Researcher: The target is a MoaD/ThiS family protein from Caulobacterales: MDERRRGRELAADLRPSAGNLLRRGGAPRMISVFVPSQLTAYTGGVTRVQAQGGTVGAVLDDLDRAYPGLKFRVIDEQDRVRRHMRLFVGQEETRDVRRSIAPGEELLIFGALSGG

The starting nanobody, numbered sequentially, is: QVQLQESGGGLVQAGGSLRLSCAASGRISDDYAIGWFRQAPGKEREFVATILLRYSFTYYTDSVKGRFTISRDNAKNTVYLQMNSLKPDDTAVYYCAARRLDGDGLGGADEYDYWGQGTQVTVSS

Here is the predicted structure of the unmutated complex.
Amino acid sequence: MDERRRGRELAADLRPSAGNLLRRGGAPRMISVFVPSQLTAYTGGVTRVQAQGGTVGAVLDDLDRAYPGLKFRVIDEQDRVRRHMRLFVGQEETRDVRRSIAPGEELLIFGALSGG
Amino acid sequence: QVQLQESGGGLVQAGGSLRLSCAASGRISDDYAIGWFRQAPGKEREFVATILLRYSFTYYTDSVKGRFTISRDNAKNTVYLQMNSLKPDDTAVYYCAARRLDGDGLGGADEYDYWGQGTQVTVSS
């Protein structure tokens, strides 16, 4: 009775019925996210993290679950990117949280440029 | 410790092109960003372009977008700035600089730890 990979068990259970309780099937696509230094207090000092999501907003939601408070440093309650924040998916800047993130793309979050 | 040396500057007519090189000696890893800055006489040093090596991410100040392209060579110890459609306002000493990618990402000059000595670019009208 050994069902570790198929999700059952021992104690309990891998019941398929729980909403999005467990991922079964193929592995989820993780998105690499660059976090600027002004936000690394939320990540324990880590500037490169992984998150799930198919859009900028979904990725920010996932980051907030892992690092509470991080999302609202980047977007406001109306889902607008804060004025001093710059977000890029690959090479394309976006301020629209509905922008999709394709497999292999990365989300980069920057604060305002310092003067030079 | 990283040492940087720029080359490729010179005199060129407006509309012309130059390719600057930033050769690094020492230990440049993908954990670095390389930036180009420029300083015209009497002005503060200003950001021109950066490449974040791990991501191959490039970013340009507005006045050079579409005209300048930053890239790196296959050996990863040299970064280039291809400058096309040059204008007299592009006249400056150009510096390359390096920093680790543990700061604010795009970063201004004060976040760069290693600097080259500069190469003069002069664009005549």

Modeller: All structures and effects on binding discussed here come from computational prediction, not laboratory measurement.

Researcher: What does Thr58Glu do? This CDR2 threonine hydrogen-bonds to target Gln91 through both backbone and side chain.

Modeller: It is predicted to bind worse than the starting design, which remains the incumbent. No reliable pose emerges, but losing the threonine hydroxyl may be the cost.

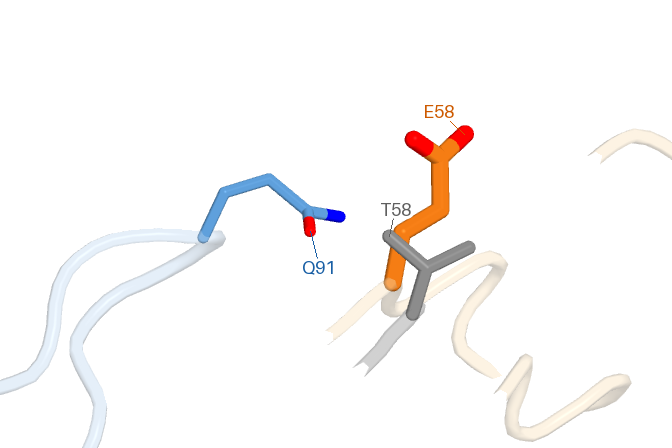
Thr58Glu beside target Gln91, with the old side chain gray, the new one orange and target residues blue. Here and below, any dashes link polar atoms that lie close in one sampled model; a bond that most other predictions lack is treated as absent in the text.

Researcher: And Leu106Tyr, in CDR3, where the leucine rests against target Phe110?

Modeller: Predicted binding is reduced, and the placement is uncertain. A bulky ring with a polar tip may suit this hydrophobic spot poorly.

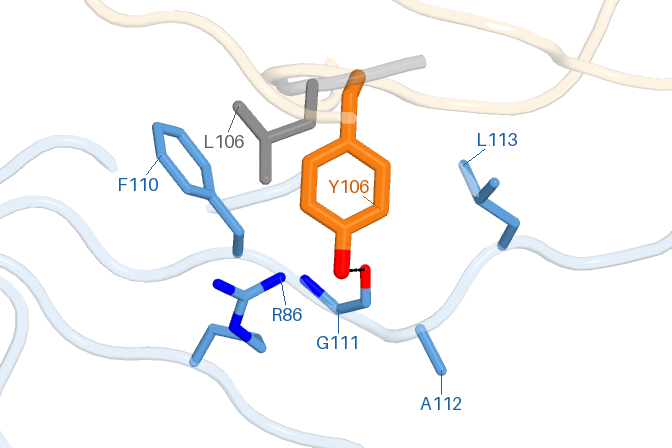
Leu106Tyr with target Arg86, Phe110 and Leu113.

Researcher: Leu101, also in CDR3, lies against target Phe34. What about Leu101Pro?

Modeller: That is predicted to destabilize the complex. Without a dependable structure, I can only suggest that proline gives up hydrophobic contact and constrains the loop.

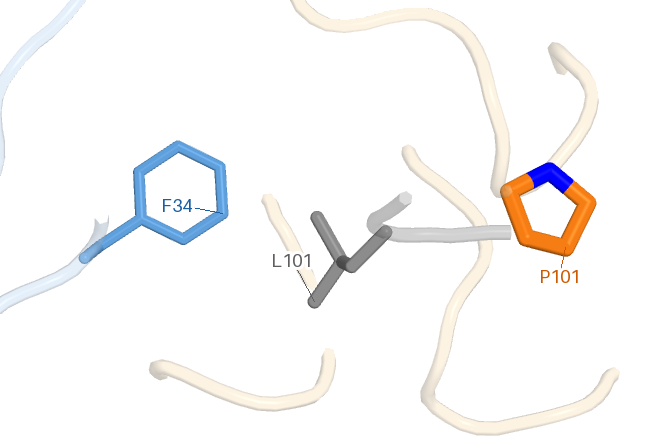
Leu101Pro beside target Phe34.

Researcher: Gly107Phe adds a ring where CDR3 only grazes target Leu113. Is there room?

Modeller: The variant is predicted to bind worse and has no clear docking. The loop may need glycine's small size or flexibility.

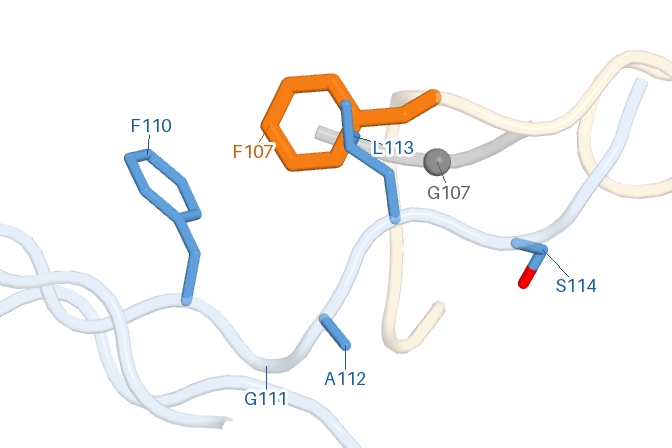
Gly107Phe laid onto the earlier pose, near target Phe110 and Leu113.

Researcher: Next is Arg54Gly in CDR2. The arginine sits against target Arg48.

Modeller: Predicted binding is improved, making this the incumbent. The pose shifts, and the Gly54 backbone hydrogen-bonds to Arg48. Removing one of two neighbouring positive charges probably relieves repulsion.

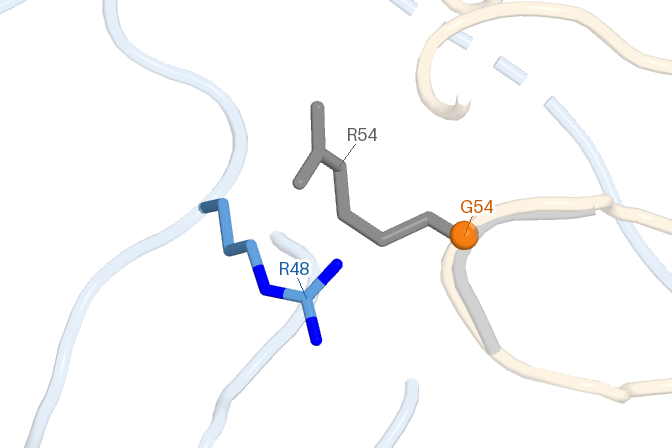
Arg54Gly and target Arg48, with the old binder laid onto the new pose.

Researcher: In that design, CDR2's Phe57 contacts target Phe88, Leu108 and Phe110. How does Phe57Ser fare?

Modeller: It is predicted to destabilize the complex greatly. No trustworthy pose results, but a small polar serine presumably cannot cover that hydrophobic patch on the target's strands.

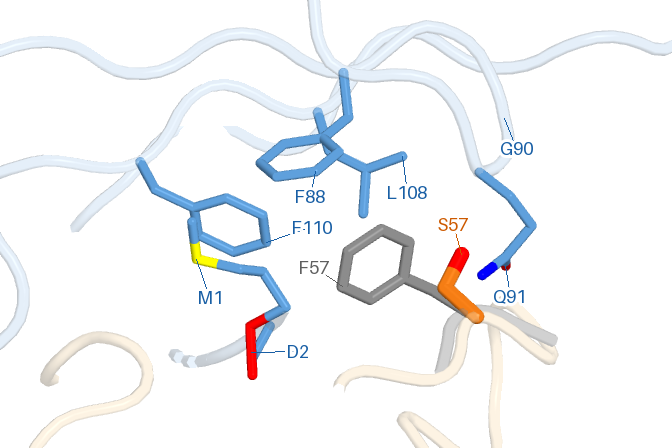
Phe57Ser laid onto the earlier pose, near target Phe88, Leu108 and Phe110.

Researcher: What about Tyr59Ile/Leu101Arg? Tyr59 in CDR2 hydrogen-bonds to target Arg86 and leans on Phe88, while Leu101 meets target Phe34.

Modeller: The pair is predicted to bind worse, with its position unresolved. Isoleucine lacks tyrosine's hydroxyl and ring, and arginine brings charge to a hydrophobic contact. Either could be responsible.

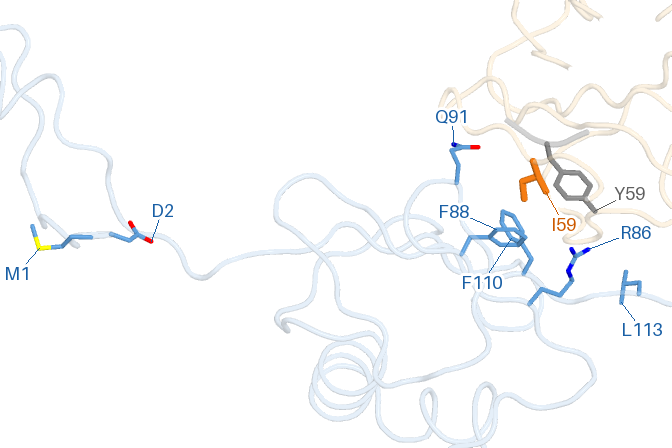
Tyr59Ile with target Arg86, Phe88 and Gln91.

Researcher: Does Leu106Lys matter, given the leucine's contact with target Phe110?

Modeller: Predicted binding is essentially unchanged, so the incumbent stays. The lysine only brushes target Gln38, and binder Gly103 and Asp104 lose their hydrogen bonds to target Ser37. The contacts don't explain why those losses cost so little.

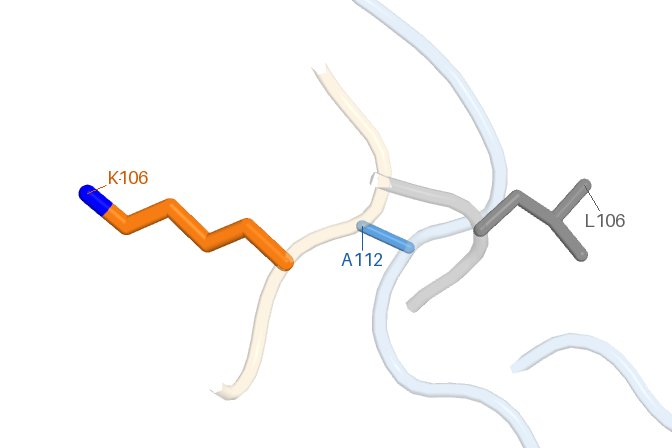
Leu106Lys near target Ala112, with the old binder laid onto the new pose.

Researcher: Thr50Ile alters a CDR2 residue with no consistent target contact. Any effect?

Modeller: It is predicted to bind about equally well and is not kept. The pose moves, but isoleucine finds no lasting partner either, which may be why little changes.

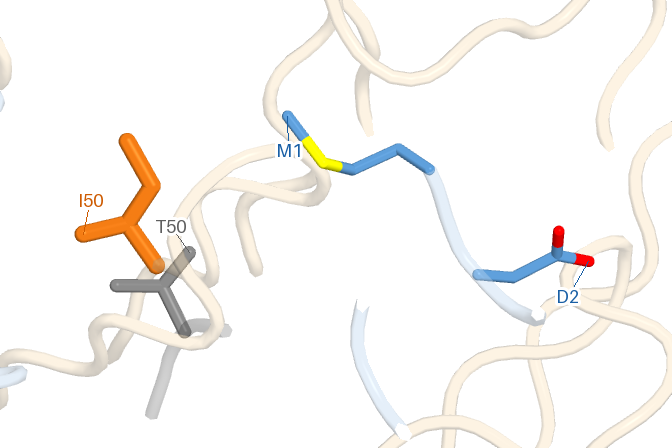
Thr50Ile with target Met1 and Asp2.

Researcher: And Leu106Phe, replacing the leucine against target Phe110 with a plain ring?

Modeller: Predicted binding stays about level, and the incumbent holds. In a shifted pose, the ring reaches target Arg86, Phe88 and Phe110. However, binder Tyr55 leaves target Glu106, and binder Gly103 loses its backbone bond to target Ser37, so gains and losses may cancel. Since this ring is tolerated, tyrosine's earlier trouble may lie in its hydroxyl, though that design still had Arg54.

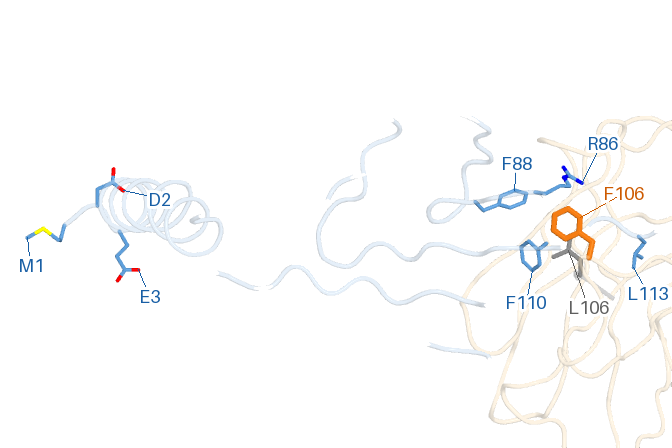
Leu106Phe with target Arg86, Phe88, Phe110 and Leu113.

Researcher: Phe57Val keeps a hydrophobic residue facing target Phe88, Leu108 and Phe110. Is that enough?

Modeller: It is predicted to destabilize the complex. The arrangement is uncertain, but valine probably cannot span the patch as a flat ring does.

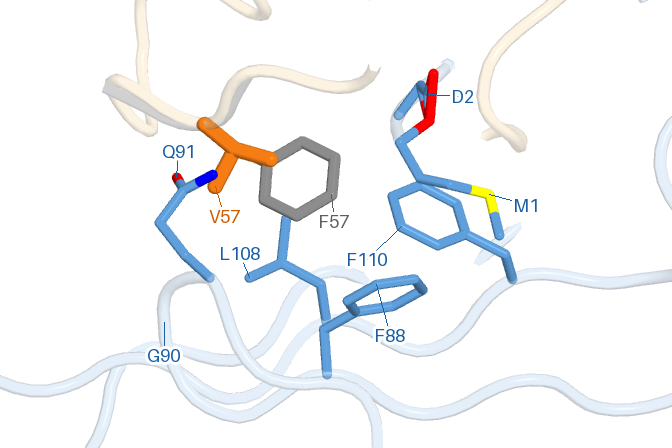
Phe57Val laid onto the earlier pose, near target Phe88, Leu108 and Phe110.

Researcher: Then Phe57Tyr/Asp102Val? Phe57 covers that same patch, and Asp102 in CDR3 lightly touches target Ser37.

Modeller: Predicted binding is reduced, without a convincing pose. The added hydroxyl may sit badly among hydrophobic residues, or the loop may miss its aspartate. This step cannot separate the two.

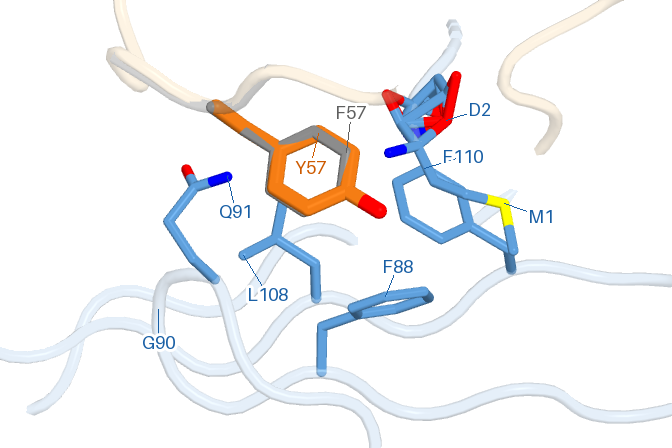
Phe57Tyr laid onto the earlier pose, near target Phe88, Leu108 and Phe110.

Researcher: How about Tyr59Ile/Leu106Ile? The tyrosine engages target Arg86 and Phe88, and the leucine target Phe110.

Modeller: This is predicted to bind much worse, and no placement is reliable. Both variants containing Ile59 fall behind, which casts suspicion on losing the tyrosine, although neither isolates it.

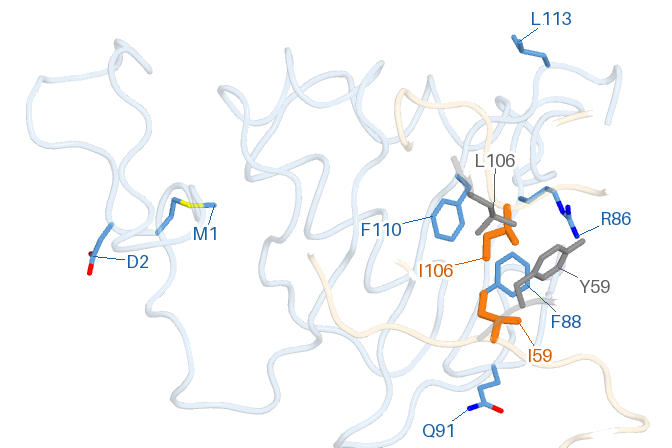
Tyr59Ile/Leu106Ile with target Arg86, Phe88 and Phe110.

Researcher: Now Gly105Ser/Leu106Ile, both in CDR3. Gly105 skims target Phe110, and Leu106 rests on it.

Modeller: Together they are predicted to stabilize the complex, and both enter the incumbent. Ile106 contacts target Phe110 and Leu113, while Ser105 grazes target Ala112, Leu113 and Ser114. Binder Asp104 also settles against target Ser37 and gains a hydrogen bond to its backbone. The loop seems better seated, but neither substitution can take sole credit. Ile106 is evidently acceptable here, pointing further at Ile59 in the previous step.

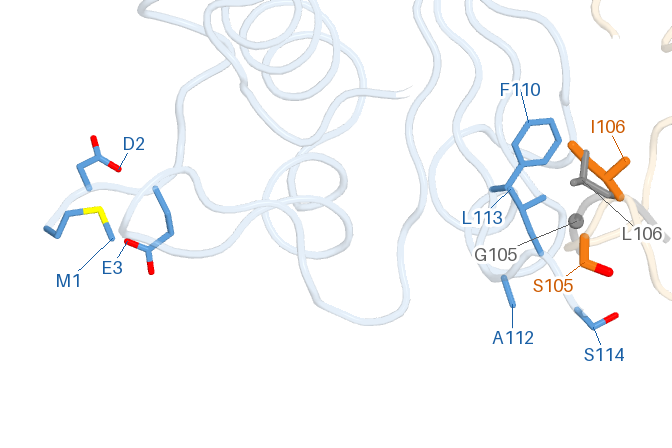
Gly105Ser/Leu106Ile with target Phe110, Ala112, Leu113 and Ser114.

Researcher: From there, what does Thr58Glu/Ile106Phe do? Thr58 hydrogen-bonds to target Gln91, and Ile106 touches target Phe110 and Leu113.

Modeller: Predicted binding is reduced, so neither is kept. Glu58 retains the backbone bond to Gln91 but loses the side-chain one, and Phe106 trades target Leu113 for Phe88. Earlier, Glu58 alone was unfavorable and Phe106 neutral, so glutamate is the likelier cause.

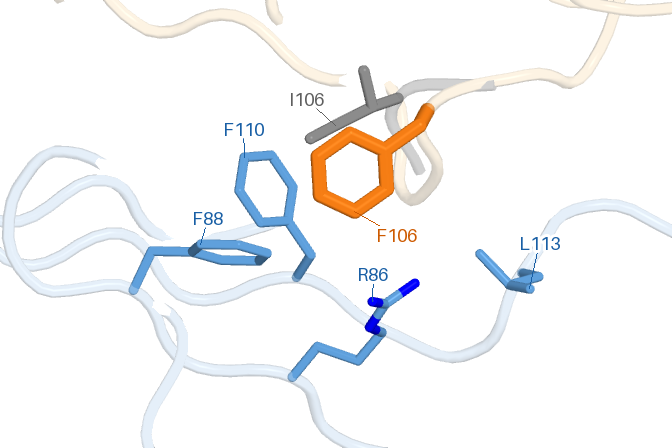
Ile106Phe with target Arg86, Phe88, Phe110 and Leu113.

Researcher: Phe57Ile offers target Phe88, Leu108 and Phe110 a larger aliphatic partner than valine. What happens?

Modeller: It is predicted to destabilize the complex severely, leaving no credible pose. Hydrophobicity alone seems insufficient, and the ring's shape probably matters.

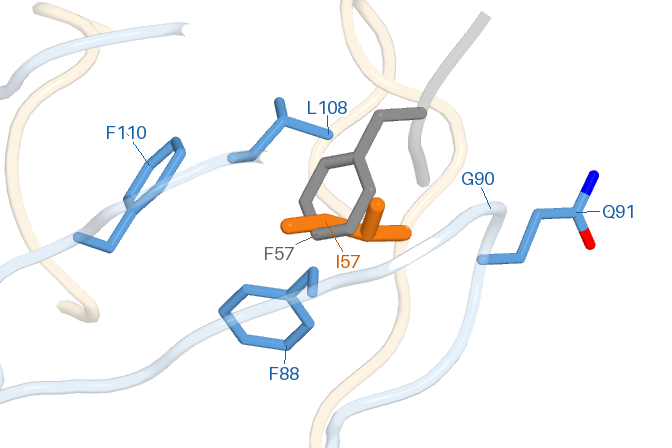
Phe57Ile with target Phe88, Leu108 and Phe110.

Researcher: And Gly103Phe? This CDR3 glycine makes only glancing contact with target Phe34, Pro36 and Ser37.

Modeller: It is predicted to bind better and becomes the incumbent. The ring lies against target Phe34 and Phe110, and its backbone hydrogen-bonds to that of target Ser37. Elsewhere, binder Ser56 gains a backbone bond to target Glu106, while binder Ile106 loses target Leu113. The ring probably covers aromatic surface that glycine left open.

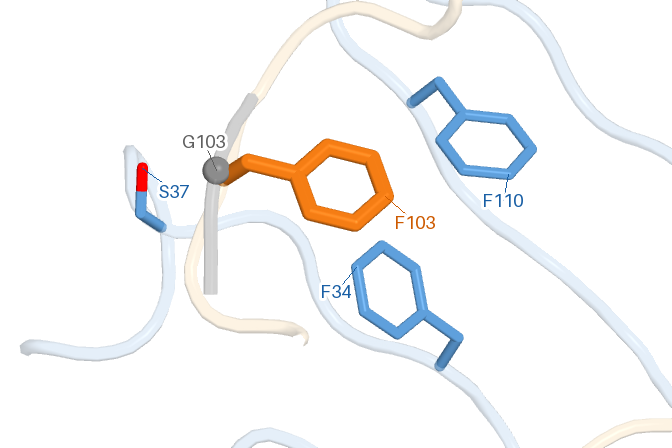
Gly103Phe with target Phe34, Ser37 and Phe110.

Researcher: Which design comes out best overall?

Modeller: The one carrying Arg54Gly/Gly103Phe/Gly105Ser/Leu106Ile. It is predicted to bind far better than the start, with moderate confidence in its interface: QVQLQESGGGLVQAGGSLRLSCAASGRISDDYAIGWFRQAPGKEREFVATILLGYSFTYYTDSVKGRFTISRDNAKNTVYLQMNSLKPDDTAVYYCAARRLDFDSIGGADEYDYWGQGTQVTVSS

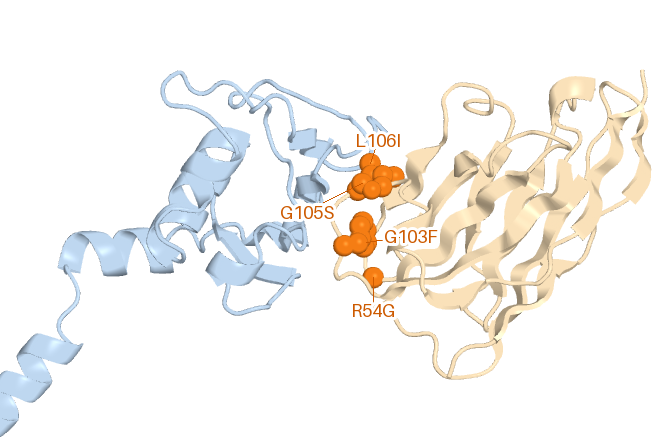
The final complex, target pale blue and binder pale orange, with side chains that differ from the start as orange spheres.

Researcher: So what does this target want from a binder?

Modeller: The predictions favor covering the hydrophobic strand surface formed by target Phe34, Phe88, Leu108 and Phe110. Binder Phe57 and Phe103 supply rings, supported by Leu52, Tyr55 and Ile106. Position 106 is fairly tolerant, with isoleucine favored alongside Ser105.

Around that core, they favor hydrogen bonds from binder Thr58 to target Gln91, binder Tyr59 to target Arg86, and binder Asp104 to the target's Ser37 and Gln38 loop. Glycine suits binder position 54, where its backbone meets target Arg48.

They disfavor a positive charge facing that arginine, and small or aliphatic replacements for binder Phe57. Also best avoided in the binder are Glu58, Pro101, Tyr106, Phe107 and, less certainly, Ile59.